# Fitting a nanobody to an endonuclease domain

Our starting design is a nanobody that lies across strands and helices of its target, an endonuclease domain-containing protein from Pseudomonadota. Every structure and outcome here is a computed prediction, untested by experiment.

Target: MRRNMTDAEALMWQLLRNRRLASAKFRRQHPVGRYILDFYCDDKRLAVELDGGQHGEALVYDQTRDAWLENRGIRVLRFWNNEVLSETEAVLEVIYSALV

Starting design: EVQLVESGGGLVQPGGSLRLSCAASGRISSFLSMAWYRQAPGKGRELVAGILIGGRTKYADSVKGRFTISRDNAKNTLYLQMNSLRPEDTAVYYCAANTGTGYSGVWPNEGEMDYWGQGTLVTVSS

Modelled complex:
């Protein structure tokens, strides 16, 4: 059983599940190597990651993790939780554009 | 690595028009967003206009209705059409891009943009 999701994670899953966006199959909490991806579409090798910070804060990337994923051909799109909640349609347009 | 090169700046009278161009070395159709920023003397750099990969645009209140951001994916070029120019539009204008190598997001702040051009000077004066 997966951990309880944040409000942003729950909304994102409702928007992505059941091939709702561009007919893409996303999985939650998908393990790859030593990492766990928030949402992952294997057919497009696209991960969607949510971060609990917000605009205006210093964003610290795990460069080792991102490089490892990129080397395996996995593209990572990263959004703040508040963007998912307040700019939902724009977030979906960015994800959609990466799927097609 | 992406290179951005701005052009089209210059001296123009109030009420005049200019069109800025930003040529990119990468395929801009895959960039998550692009934007124009400007920096007036003695001030911080501020967003002028932005465009997302899907075409959605955003403008600073001070330029809304006068400036239009657009892009031509075939020419790999971002544009800023500036009409009804005012002295307060005097600034160095910068092209910026978010290609998704770090923070992806929507409407990135200045510190969230991956690549920057060198800037092109626009002077609006009589």
């Amino acid at each position: 059983m997966r951990r309880n999701m944040t409000d942003a994670e729950a909304l994102m899953w409702q928007l992505l599940r059941n091939r709702r966006l561009a007919s893409a199959k996303f999985r939650r909490q998908h393990p790859v190597g030593r990492y766990i991806l928030d949402f992952y579409c294997d057919d497009k090798r696209l991960a969607v990651e949510l971060d609990g910070g917000q605009h205006g804060e210093a964003l610290v990337y795990d460069q080792t993790r991102d490089a490892w994923l990129e080397n395996r051909g996995i593209r990572v799109l990263r959004f703040w939780n508040n963007e998912v909640l307040s700019e939902t349609e724009a977030v979906l347009e960015v994800i959609y554009s990466a799927l097609v | 690595e992406v290179q951005l090169v701005e052009s089209g700046g210059g001296l123009v009278q109030p009420g005049g028009s200019l069109r800025l161009s930003c040529a990119a070395s990468g395929r801009i159709s895959s960039f998550l967003s692009m934007a124009w920023y400007r920096q007036a003397p003695g001030k911080g750099r501020e967003l002028v206009a932005g465009i997302l990969i899907g075409g959605r645009t955003k403008y600073a209140d001070s330029v809304k209705g006068r400036f239009t951001i657009s892009r031509d994916n075939a020419k790999n070029t971002l544009y800023l059409q500036m009409n009804s120019l005012r002295p307060e539009d005097t600034a160095v204008y910068y092209c910026a891009a978010n290609t998704g190598t770090g923070y992806s997001g929507v409407w990135p702040n200045e510190g969230e943009m991956d690549y920057w051009g060198q800037g092109t000077l626009v002077t609006v004066s009589s």

Numbering runs sequentially along each chain, without an antibody scheme. In the binder's CDR1, the Ser30 backbone hydrogen-bonds to target Arg75. CDR2 meets a target helix around Glu93, while CDR3 reaches from the strand carrying Arg78 to that same helix. Substitutions are always in the binder, each made on the best design so far.

## The strand and its surroundings

Problem: Binder Ser104 rests against target Arg78. How does p.Ser104Thr fare against the starting design?

Solution: It is predicted to fare about equally, so serine stays. Threonine also touches target Leu77 and hydrogen-bonds to the Arg78 backbone, with no evident benefit.

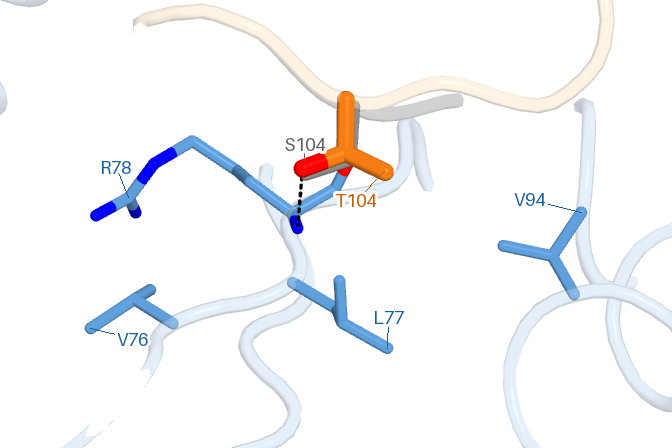
The p.Ser104Thr site, with the old side chain gray, the new one orange, and target residues, including Leu77 and Arg78, blue. In every panel, a dashed line is a polar contact in that particular model; the description keeps to bonds found in a majority of the models.

Problem: Binder Arg56, in CDR2, touches target Ala90 and forms a salt bridge with Glu93. How would you characterise p.Arg56Lys?

Solution: Predicted binding is impaired. The variant cannot be placed reliably, but the result suggests that positive charge alone cannot replace arginine's reach and forked tip.

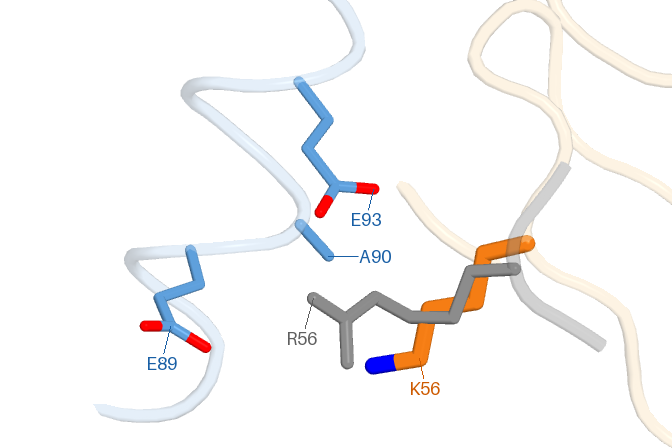
The p.Arg56Lys site with target Glu89, Ala90 and Glu93.

Problem: Binder Val106 nestles against target Glu83, Ala90 and Val91, its backbone hydrogen-bonding to Glu83. Is p.Val106Asn an improvement or a regression?

Solution: A large predicted regression, with no trustworthy pose. A polar amide probably suits this largely hydrophobic patch poorly.

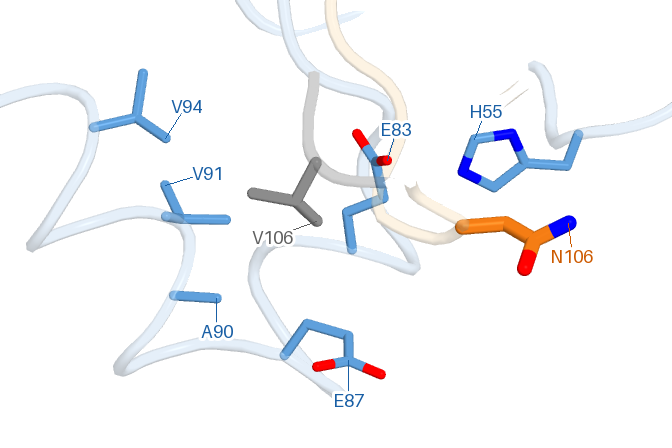
The p.Val106Asn variant laid onto the earlier pose, near target Glu83, Ala90 and Val91.

Problem: Binder Asn109, in CDR3, contacts His55 in a target loop. How does p.Asn109His fare?

Solution: About equally in the prediction, so asparagine stays. Histidine keeps the contact and adds a hydrogen bond to His55, which may merely replace one with water.

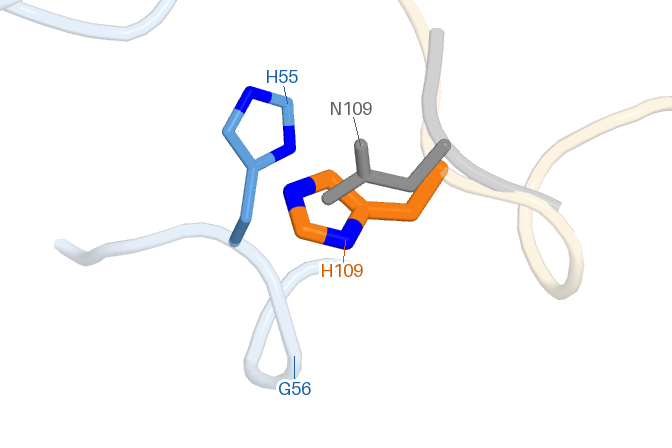
The p.Asn109His site with target His55 and Gly56.

Problem: Binder Gly105 shares a backbone-to-backbone hydrogen bond with target Arg78. What is the binding outcome of p.Gly105Glu?

Solution: Computed binding is greatly impaired, and the pose is uncertain. There may be no comfortable room for a side chain so close to the strand.

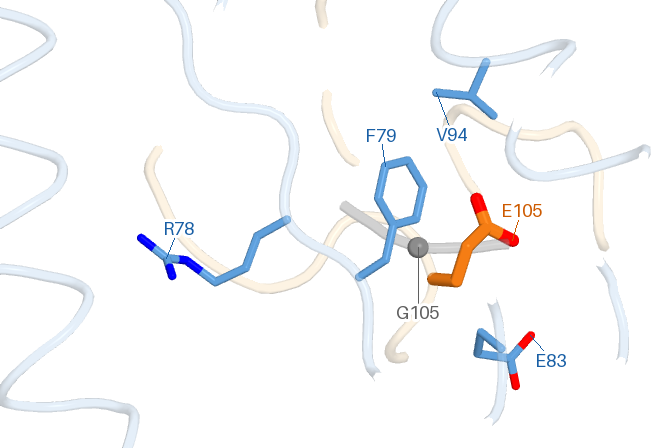
The p.Gly105Glu site with target Arg78, Phe79 and Glu83.

## The helix face and the aromatic patch

Problem: Binder Leu52, in CDR2, has no consistent target contact. Is p.Leu52Met an improvement or a regression?

Solution: A predicted improvement, making this the best design so far. Methionine only grazes target Val94. Meanwhile, binder Tyr103 gains contacts with target Asp51 and Arg78, and binder Gly105 and Val106 lose their backbone hydrogen bonds. The benefit may come indirectly, from a resettled interface.

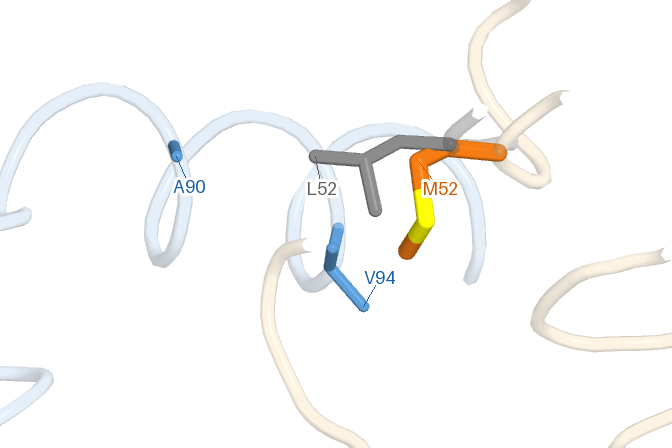
The p.Leu52Met site with target Ala90 and Val94.

Problem: Binder Tyr103, in CDR3, now hydrogen-bonds to target Asp51 and lies against it, Leu59, Arg78, Phe79 and Trp80. How does p.Tyr103Phe fare?

Solution: It is predicted to fare worse. The ring keeps most of its neighbours, but the bond to Asp51 disappears with the hydroxyl, which likely explains the cost.

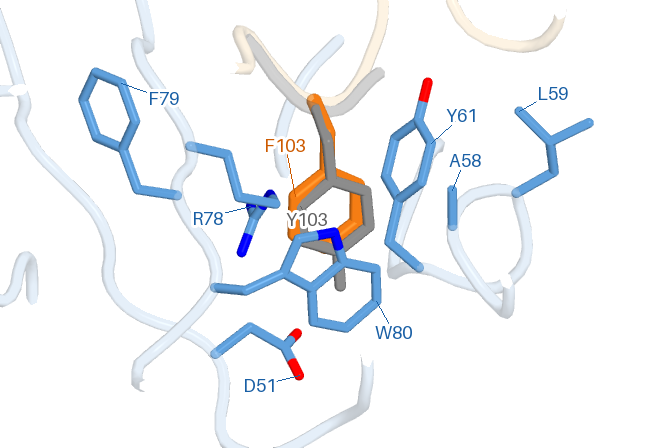
The p.Tyr103Phe site with target Asp51, Arg78, Phe79 and Trp80.

Problem: Binder Ile53 sits on Val94 and Ser97 of the target helix. How would you characterise p.Ile53Leu?

Solution: Modelled binding is greatly impaired. Leucine touches target Ser97 and Ala98 but leaves Val94. With size unchanged, the position of the branch seems to matter.

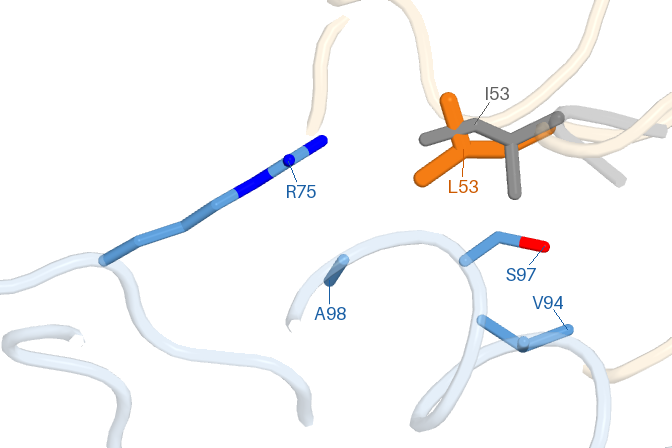
The p.Ile53Leu site with target Val94, Ser97 and Ala98.

Problem: Binder Gly105 now brushes target Arg78, Phe79, Glu83 and Val94. Is p.Gly105Met an improvement or a regression?

Solution: A large predicted regression. Methionine reaches target Phe79, Glu87, Ala90 and Val91, but binder Leu32 loses target Leu77, and binder Ile53 loses Val94. The added bulk may lever the other loops away.

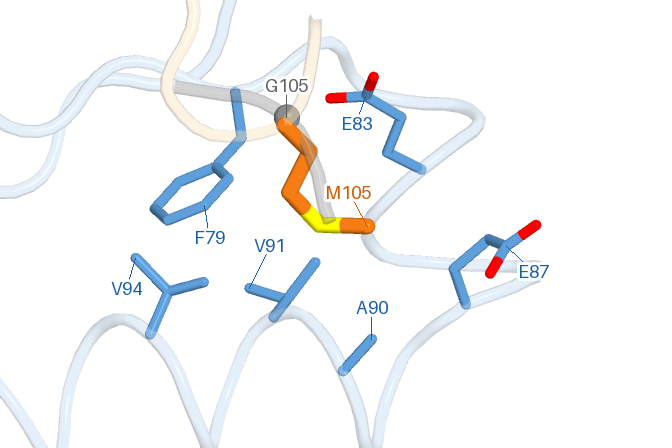
The p.Gly105Met site with target Phe79, Glu87, Ala90 and Val91.

Problem: Binder Trp107, in CDR3, just skims Glu87 in a target loop. How does p.Trp107Asn fare?

Solution: It is predicted to fare better, and we carry it forward. Asparagine makes no lasting contact, and binder Glu112 comes near the like-charged target Glu83. These contacts do not explain the gain.

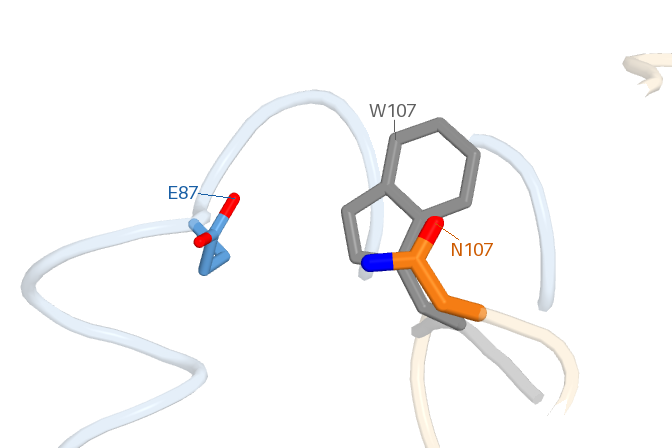
The p.Trp107Asn site with target Glu87.

Problem: Binder Ile53 still rests on target Val94 and Ser97. What is the binding outcome of p.Ile53Val?

Solution: Predicted binding is greatly impaired. Valine keeps both partners, but binder Ser30 loses its bond to target Arg75. Perhaps the shorter side chain changes how the nanobody sits.

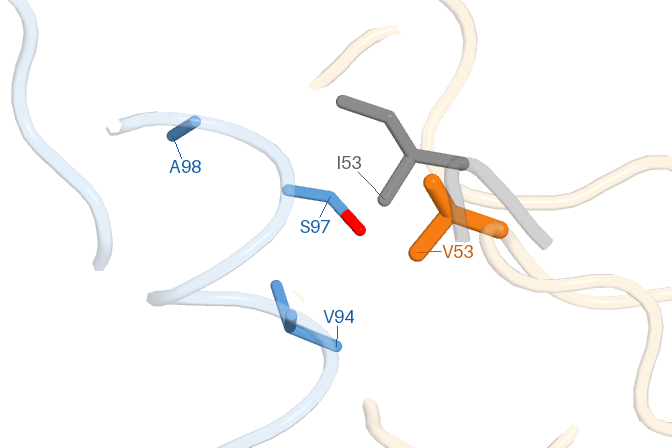
The p.Ile53Val site with target Val94, Ser97 and Ala98.

## Along CDR3 and CDR2

Problem: At this step, binder Ser104 touches target Phe79 and hydrogen-bonds to the Arg78 backbone through both its own backbone and its hydroxyl. Is p.Ser104Ala an improvement or a regression?

Solution: A predicted improvement, and it joins the best design so far. Alanine retains the backbone pairing and the Phe79 contact. A hydroxyl here, whether serine's or threonine's, may not repay the cost of shedding water.

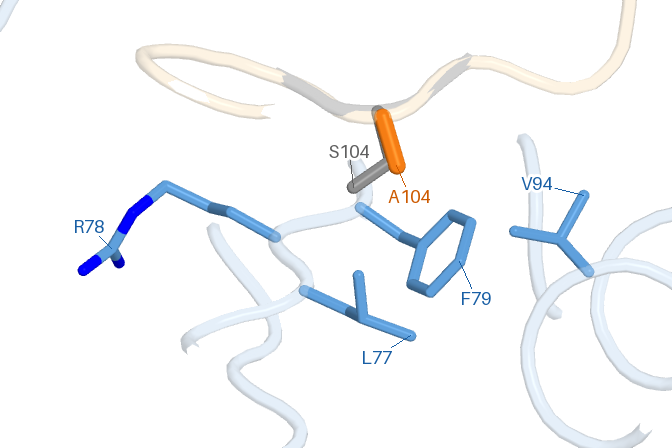
The p.Ser104Ala site with target Leu77, Arg78 and Phe79.

Problem: Binder Gly54, in CDR2, lightly touches target Ser97. How does p.Gly54Pro fare?

Solution: Far worse, by prediction. Proline presses on target Glu93, which binder Arg56 no longer lies against, and binder Ser30 loses its bond to target Arg75. The rigid ring probably distorts the loop.

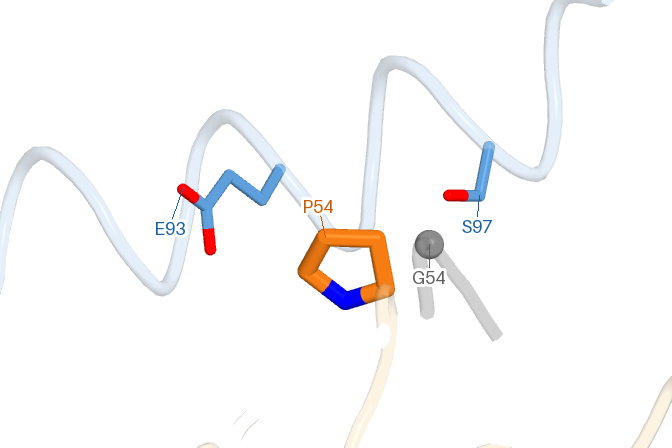
The p.Gly54Pro site with target Glu93 and Ser97.

Problem: Binder Met52 makes only glancing contact with target Val94. How would you characterise the reversal, p.Met52Leu?

Solution: Computed binding is greatly impaired. Leucine brushes target Ala90 and Val94, and binder Arg56 even gains a salt bridge to target Glu89. The contacts leave the loss unexplained, but both steps at this position favor methionine.

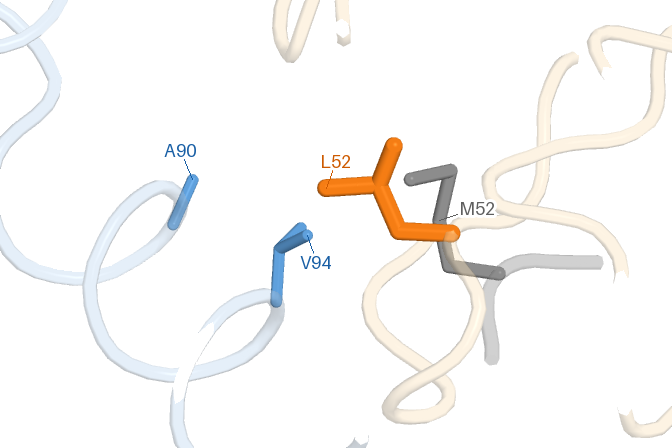
The p.Met52Leu site with target Ala90 and Val94.

Problem: Binder Tyr103 keeps its hydrogen bond to target Asp51 and lies against it, Arg78, Phe79 and Trp80. Is p.Tyr103Leu an improvement or a regression?

Solution: A large predicted regression. Of those partners, leucine retains only Trp80. Alongside phenylalanine's milder loss, this suggests that both ring and hydroxyl contribute.

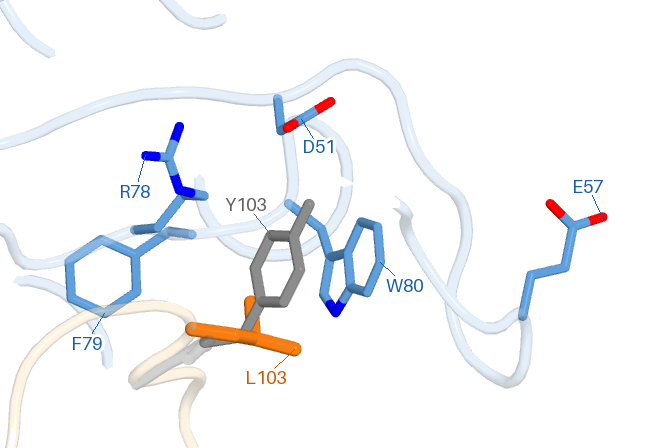
The p.Tyr103Leu site with target Asp51, Arg78, Phe79 and Trp80.

Problem: Binder Gly105 remains in faint contact with target Arg78, Phe79, Glu83 and Val94. How does p.Gly105Ala fare?

Solution: It is predicted to fare far worse, and alanine finds no stable partner. Since even a methyl group is costly, the loop probably needs glycine's smallness or its backbone freedom.

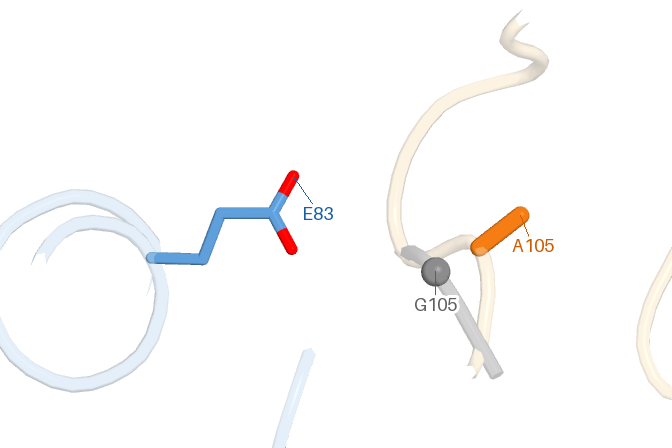
The p.Gly105Ala site with target Glu83.

Problem: Binder Arg56 lies along target Glu93 and forms a salt bridge with it. What is the binding outcome of p.Arg56Ser?

Solution: Predicted binding is impaired. Short, neutral serine scarcely reaches Glu93. Since lysine also falls short, arginine's shape likely matters along with its charge.

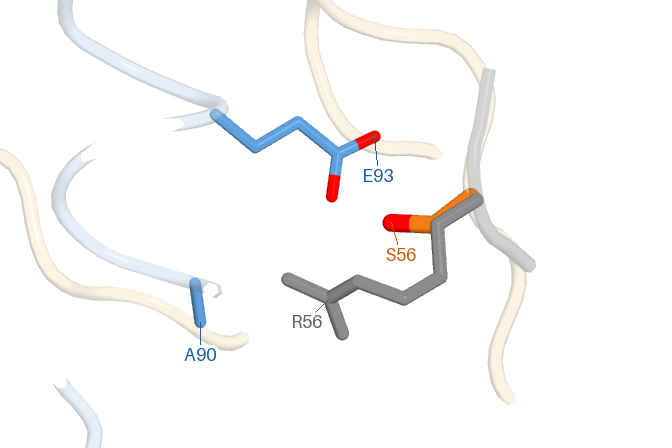
The p.Arg56Ser site with target Ala90 and Glu93.

## The whole interface

The best design overall carries p.Leu52Met + p.Ser104Ala + p.Trp107Asn. It is predicted to bind far better than the start, with a confidently modelled interface.

Final design: EVQLVESGGGLVQPGGSLRLSCAASGRISSFLSMAWYRQAPGKGRELVAGIMIGGRTKYADSVKGRFTISRDNAKNTLYLQMNSLRPEDTAVYYCAANTGTGYAGVNPNEGEMDYWGQGTLVTVSS

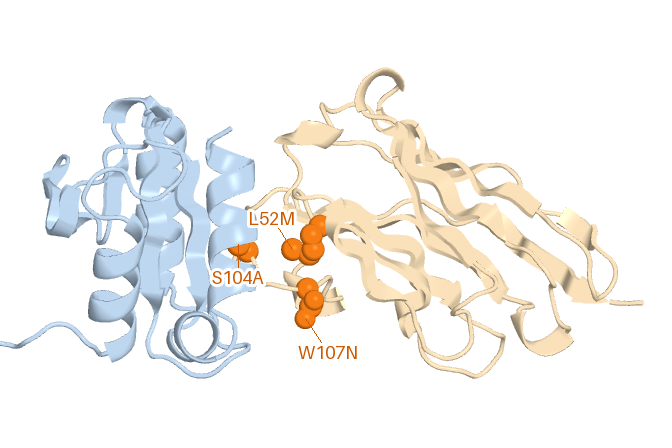
The final complex, with the target pale blue, the binder pale orange, and the side chains of p.Leu52Met + p.Ser104Ala + p.Trp107Asn as orange spheres.

What, then, does this target want? Along its strands, the predictions favor binder Tyr103, with a ring against target Arg78, Phe79 and Trp80 and a hydroxyl for Asp51. Next come a small, nonpolar Ala104, pairing with the target's Arg78 backbone, and glycine at binder position 105. Binder Ser30 and Leu32 add contacts with target Arg75 and Leu77, though neither is varied here.

On the helix, they favor hydrophobic binder Val106 against target Ala90 and Val91, the particular shape of binder Ile53 against target Val94 and Ser97, and binder Arg56 opposite target Glu93. They also prefer methionine at binder position 52 and asparagine at 107, despite little or no direct contact.

In the binder, the predictions argue against a side chain at 105, proline at 54, a polar amide at 106, and even conservative replacements of Ile53, Arg56 or Tyr103.